User: A phenylalanine on a strand near the target's N-terminus sits among several side chains of a nanobody. The target is a RelE/ParE family toxin from Collinsella tanakaei.

Target: MRAVFSDAAVEDLESIERYILSYRDEPFLERFEEGLAALVRSIAERPWSRPVYQFPPGAEPTMEYRSANTYNYKVFYRVDEPSDTVIVYRILHVRSDFTRVF

Starting nanobody: EVKLVESGGGLVQPGGSLRLSCAASGSISGLQSVGWYRQTPGKQRDLVADIILGKLTTYGDSVKGRFTISRDNTKNTVYLQMNSLKPEDTAVYYCYGDKGIDTPYWGQGTQVTVSS

Co-folded model of the target and the binder:
């Protein structure tokens, strides 16, 4: 499948990169980007292999999201079968409150 | 509108190298992704490599470690360096650009043939 990023996911990635660069850790930024690229490719090749994220009862969003981790970040995505497309929706630190951003 | 033109395909011996170029006639700055697919007769197009958001580089499993995608923003051009070529790399190679919300843009394709 194709892989595309939502506007929110683009903003998430930019914020993560700015955060890593604020500590001048360019070698980690490179590894993070490589890990994220590999994860996105894996998701696009096997979009149904990752679990549906289980939100707390009463906090479920209207849409179903699958998730996968790289480093300390969780990637939330959806599969749009009609367009043969995986949509990376959010890229959030694993300690974030996910119920507040969907 | 973005128009994509591939060049650099041809016949090469196994173990050889080839460099493909994709020149864009429109701005690629509005594209979320640019890259390369390949197709053999009777099969679907397979991802070879792409650059997402100008920073995330991905490769198909069969080409990782042998192929390198790059882009030159000042020339509005995407490159594919193909090393250690194998007969299974024989295909039509298509440049593509993706806005993420519409049908992707495709080049016309360039034939790569790896044969002794």
């Amino acid at each position: 499948m194709r892989a595309v990023f939502s506007d929110a996911a683009v903003e998430d990635l930019e914020s993560i990169e700015r955060y890593i660069l604020s500590y001048r850790d360019e070698p980690f930024l490179e590894r993070f980007e490589e890990g994220l690229a590999a994860l996105v490719r894996s998701i696009a090749e096997r979009p149904w292999s990752r679990p549906v994220y289980q939100f707390p009862p009463g906090a479920e969003p209207t849409m179903e999201y699958r998730s996968a981790n790289t480093y300390n970040y969780k990637v939330f995505y959806r599969v749009d079968e009609p367009s043969d497309t995986v949509i990376v929706y959010r890229i959030l630190h694993v300690r974030s409150d996910f119920t507040r951003v969907f | 509108e973005v128009k994509l033109v591939e060049s650099g395909g041809g016949l090469v011996q196994p173990g050889g190298s080839l460099r493909l170029s994709c020149a864009a006639s429109g701005s690629i700055s509005g594209l979320q992704s640019v890259g390369w697919y390949r197709q053999t007769p009777g099969k679907q197009r397979d991802l070879v490599a792409d650059i997402i958001l100008g920073k995330l580089t991905t490769y198909g499993d069969s080409v990782k470690g042998r192929f390198t995608i790059s882009r030159d923003n000042t020339k509005n051009t995407v490159y594919l360096q193909m090393n250690s070529l194998k007969p299974e790399d024989t295909a039509v190679y298509y440049c593509y650009g993706d806005k993420g919300i519409d049908t992707p843009y495709w080049g016309q394709g360039t034939q790569v043939t790896v044969s002794s």

How should I read the changes?

Advisor: Each mutant is compared with the baseline, the best design so far. Structures are modelled, and every statement about binding comes from a computed assessment of the interface rather than a measurement. Numbering runs sequentially along each chain, with no antibody scheme.

User: What does T58→N do in the binder's CDR2?

Advisor: Predicted binding is essentially unchanged. Asparagine rests against the target's A37 and R41 just as threonine does, so either small polar residue seems to fit. The baseline keeps T58.

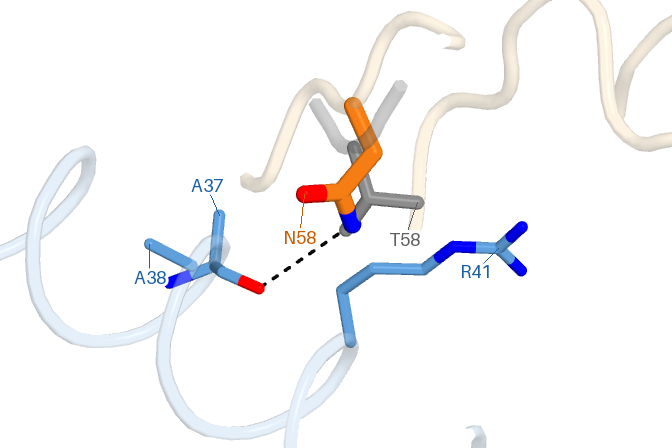
T58→N beside target A37, A38 and R41, with the old side chain gray, the new one orange and target residues blue. The close-ups each come from a single predicted structure, whose polar contacts are dashed; the text follows the consensus of the predictions, so the two can differ.

User: And D102→Y in CDR3?

Advisor: The modelled interface holds level, so the baseline stays. Aspartate's backbone hydrogen bond to target R2 disappears, and tyrosine finds no lasting partner.

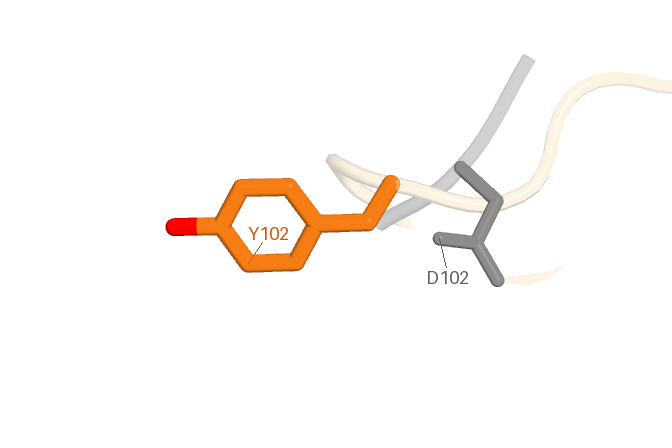
D102→Y, with no target residue near enough to draw.

User: What about P104→V, further along that loop?

Advisor: This is predicted to strengthen binding, and the mutant becomes the baseline. Both proline and valine lie against target R2, so the contacts leave the gain unexplained.

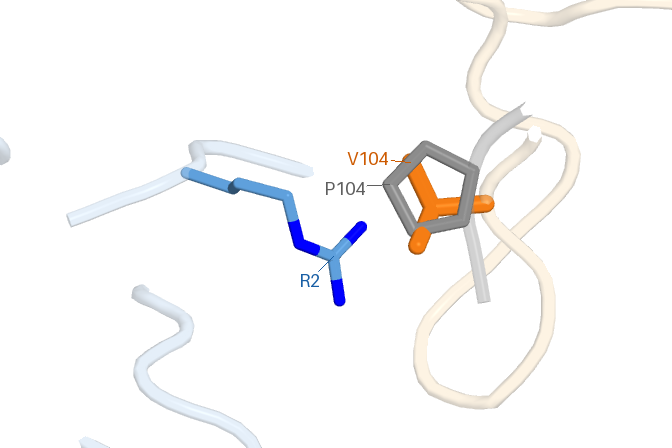
P104→V next to target R2.

User: Suppose CDR2 takes D50→E, L53→F and L56→V together.

Advisor: Predicted binding is far weaker, and the mutant is dropped. It has no reliable placement on the target. In the baseline, D50 makes no consistent contact, while L53 covers target F5 and V10, and L56 meets F5, L13, E33 and L36. Reshaping the leucines may spoil that largely hydrophobic fit, but this mutant cannot separate the changes.

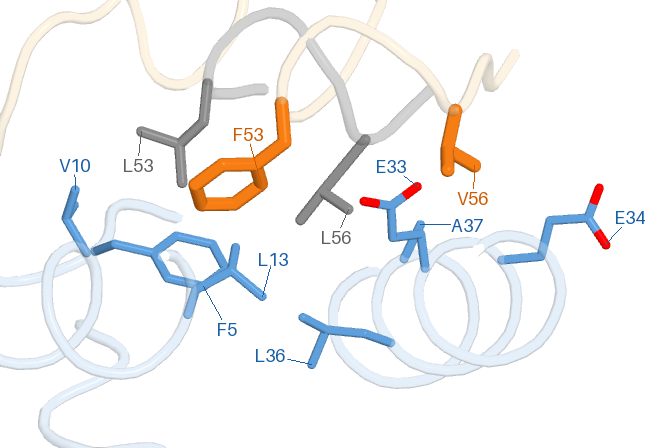
L53→F and L56→V near target F5, V10, L13 and L36.

User: What happens with L53→F alone?

Advisor: The modelled interface deteriorates sharply, again without a dependable pose. Leucine stays. The ring is probably too bulky for the space beside target F5 and V10, and it could account for the triple mutant's loss by itself.

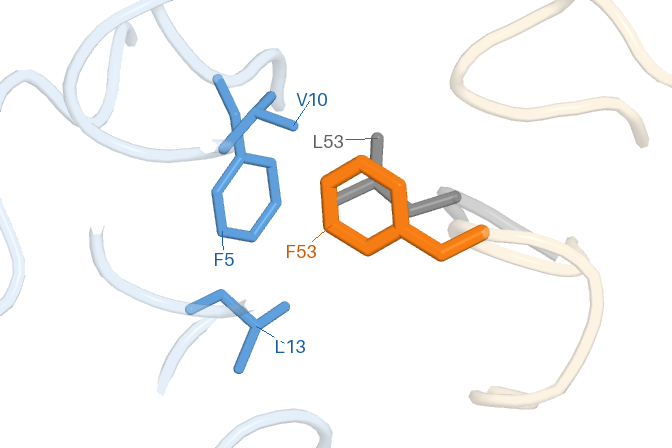
L53→F beside target F5, V10 and L13.

User: How about G30→S in CDR1?

Advisor: It makes no real difference to predicted binding and is set aside. Neither residue holds a contact with the target.

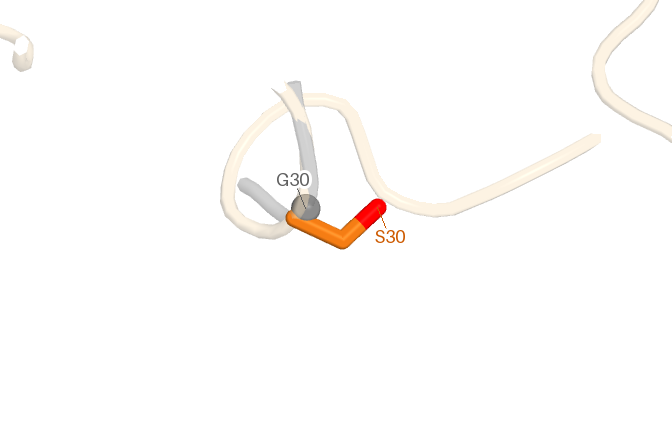
G30→S, with no target residue in drawing range.

User: What does L56→T do in CDR2?

Advisor: The modelled interaction gets much weaker, so L56 remains. Threonine reaches only target A37, giving up F5, L13, E33 and L36. Binder K55 trades its packing on target E17 for a salt bridge with E33, while binder Q32 and L53 lose target V4 and V10. A short polar side chain apparently cannot anchor the loop.

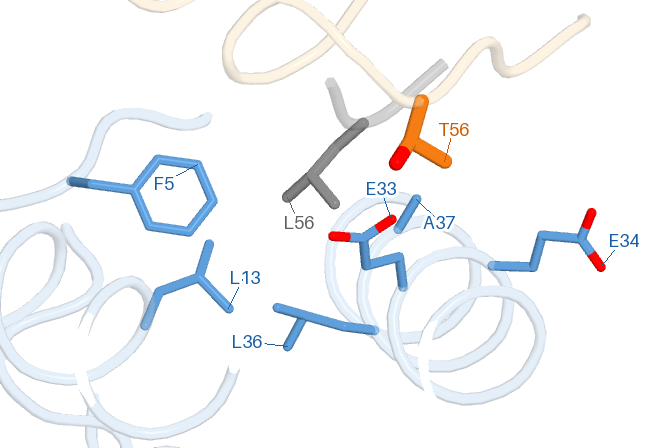
L56→T among target F5, L13, E33, L36 and A37.

User: And L56→R?

Advisor: This is predicted to weaken binding greatly and is discarded. Arginine lies along target E33 and A37 and forms a salt bridge with E33, but abandons F5, L13 and L36. Binder Q32, L53 and K55 shift as they do with threonine, and binder I101 picks up target S6. Charge pairing seems a poor substitute for hydrophobic packing here.

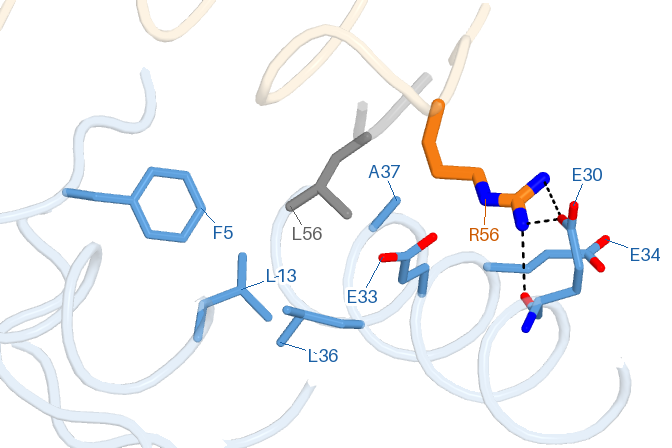
L56→R near target F5, L13, E33, L36 and A37.

User: What about I52→F, also in CDR2?

Advisor: Predicted binding is much weaker, and the baseline stands. Isoleucine sits against target F5, whereas the mutant has no convincing bound position. The larger ring may crowd the strand.

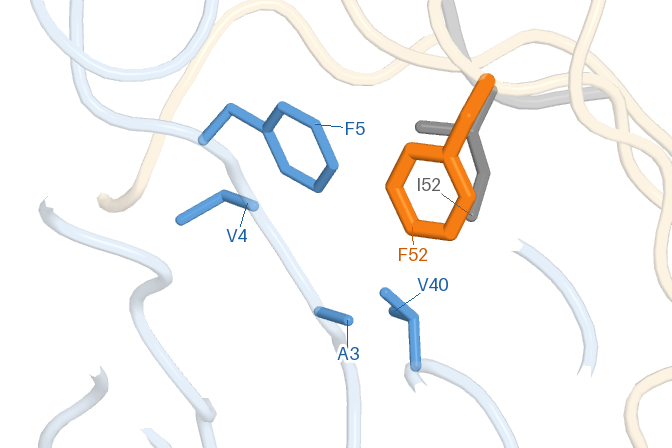
I52→F beside target A3, V4, F5 and V40.

User: Does I101→V in CDR3 matter?

Advisor: The modelled interaction stays about the same, and I101 is retained. Valine preserves the backbone hydrogen bond to target R2 and the packing on I87, so isoleucine's extra carbon appears dispensable.

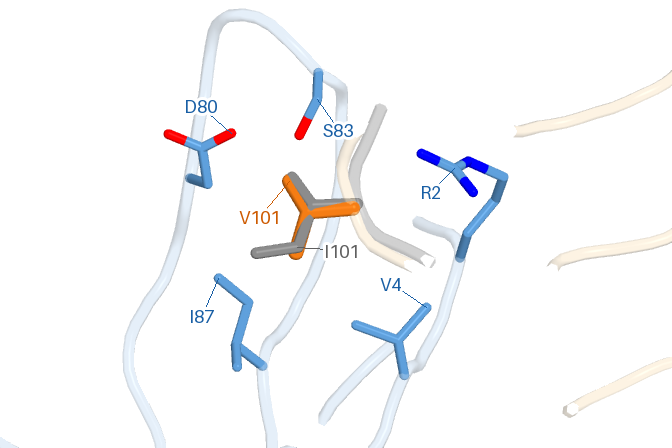
I101→V near target R2, V4 and I87.

User: How does L56→I fare?

Advisor: The modelled interface deteriorates, so the baseline keeps leucine. Isoleucine contacts only target A37 in place of F5, L13, E33 and L36. Since the two are equally large and similarly hydrophobic, shape probably matters: leucine branches further from the backbone.

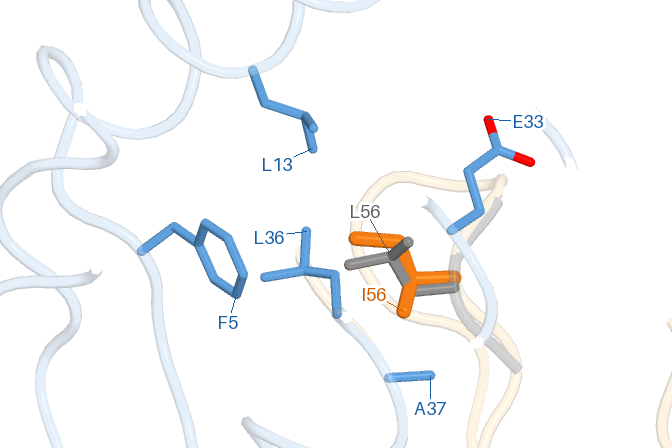
L56→I among target F5, L13, L36 and A37.

User: What if G30→S and S33→A in CDR1 join I101→P in CDR3?

Advisor: Predicted binding hardly moves, and none is carried forward. Binder S30 stays clear of the target, and A33 loses serine's faint touch on target A3. Proline keeps target I87 and adds V4, but the backbone hydrogen bond to R2 goes.

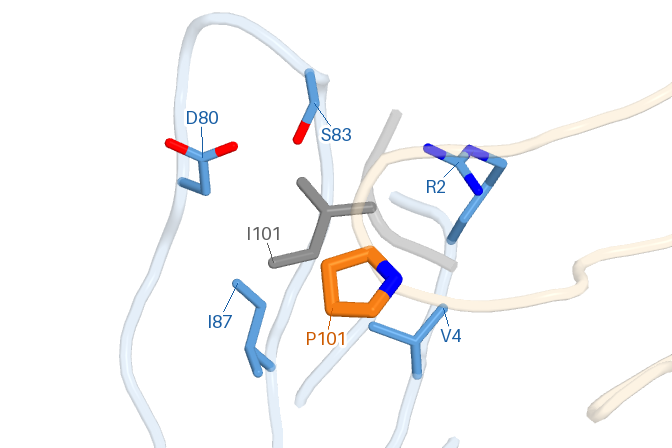
I101→P near target R2, V4 and I87.

User: And G30→S, I101→P and D102→Y together?

Advisor: The modelled interaction gets much stronger, and all three enter the baseline. Binder P101 packs against target V4 and I87 with the backbone bond to R2 intact. Y102 hydrogen-bonds to target D80 and leans on S83, where aspartate has no steady partner. Binder Y37 and Y96 also close onto R2, while S30 remains uninvolved.

Proline may shape the loop so that tyrosine can reach D80. That is an inference: G30→S and D102→Y are each neutral in earlier baselines, and I101→P never appears alone.

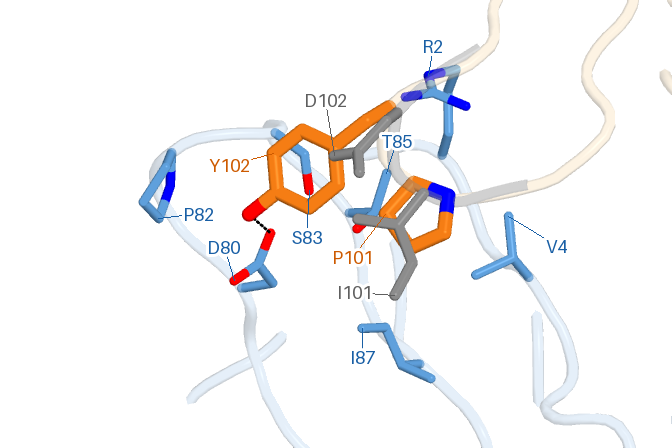
I101→P and D102→Y near target R2, V4, D80, S83 and I87.

User: From there, what do T57→V in CDR2 and P101→Y and Y102→V in CDR3 do?

Advisor: They are predicted to weaken binding substantially and are not kept. Binder position 57 grazes target A37 either way, and Y101 retains proline's contacts. V102, however, loses target D80 and S83, and binder Y37 and Y96 come away from R2. Those losses are plausible causes, though no single change can be blamed.

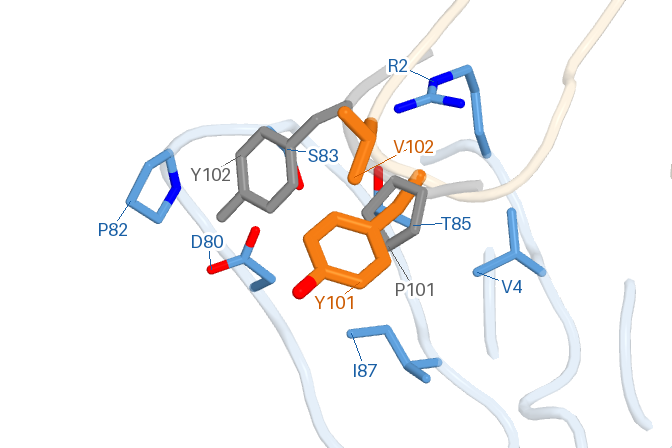
P101→Y and Y102→V near target R2, V4, D80, S83 and I87.

User: What about K55→E in CDR2 with G100→R and P101→R in CDR3?

Advisor: The modelled interface deteriorates severely, with no trustworthy pose, so the baseline holds. K55 normally forms a salt bridge with target E17, which glutamate would repel. G100 skims target R2 and V4, and P101 sits on V4 and I87, so arginines would bring bulk and positive charge close to R2. Any of these could contribute.

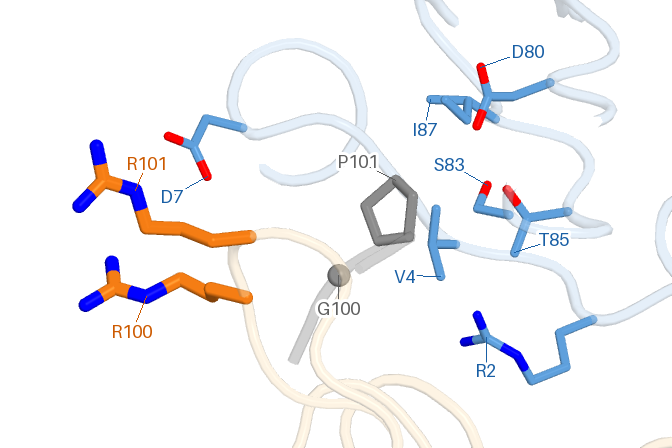
G100→R and P101→R, overlaid on the baseline pose, near target R2, V4, D80 and I87.

User: And T58→I in CDR2 with Y96→Q and Y102→H in CDR3?

Advisor: Predicted binding is weaker, and the baseline is unchanged. Binder I58 swaps target A37 for V40 while keeping R41. Q96 only brushes target R2, and H102 only brushes D80 and S83, without the hydrogen bond. Binder D98 gains target V4, but binder Y37 and L47 lose R2 and R41 respectively. Replacing the tyrosines may loosen this side, though their effects are not isolated.

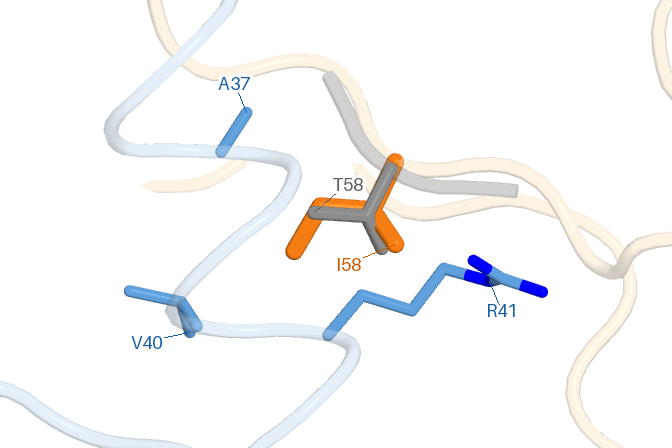
T58→I beside target A37, V40 and R41.

User: Which design comes out best, and what does this target want?

Advisor: The best carries G30→S, I101→P, D102→Y and P104→V. Its interface is modelled with confidence, and predicted binding is far stronger than at the start.

Final nanobody: EVKLVESGGGLVQPGGSLRLSCAASGSISSLQSVGWYRQTPGKQRDLVADIILGKLTTYGDSVKGRFTISRDNTKNTVYLQMNSLKPEDTAVYYCYGDKGPYTVYWGQGTQVTVSS

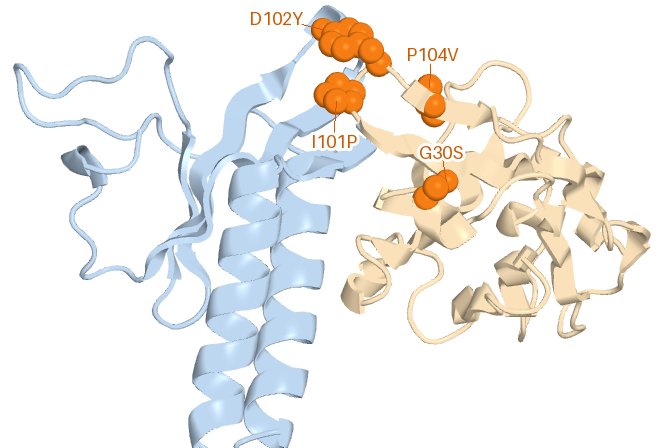
The final complex, with the target pale blue, the binder pale orange and side chains that differ from the start as orange spheres.

The predictions favor closely fitted aliphatic side chains around target F5: binder I52, L53 and L56, accompanied by Q32 hydrogen-bonding to the F5 backbone. They disfavor phenylalanine at 52 or 53, and threonine, arginine or even isoleucine at 56. Nearby, binder K55 supplies a positive partner for target E17, and position 58 accepts threonine or asparagine.

Around target R2, the favored design combines a salt bridge from D98 with packing from Y37, Y96 and V104. It pairs P101 on target V4 and I87 with Y102 reaching D80. Mutants that replace Y102 or put arginines at 100 and 101 have weaker predicted binding, though always alongside other changes, so the predictions favor keeping this CDR3 arrangement together.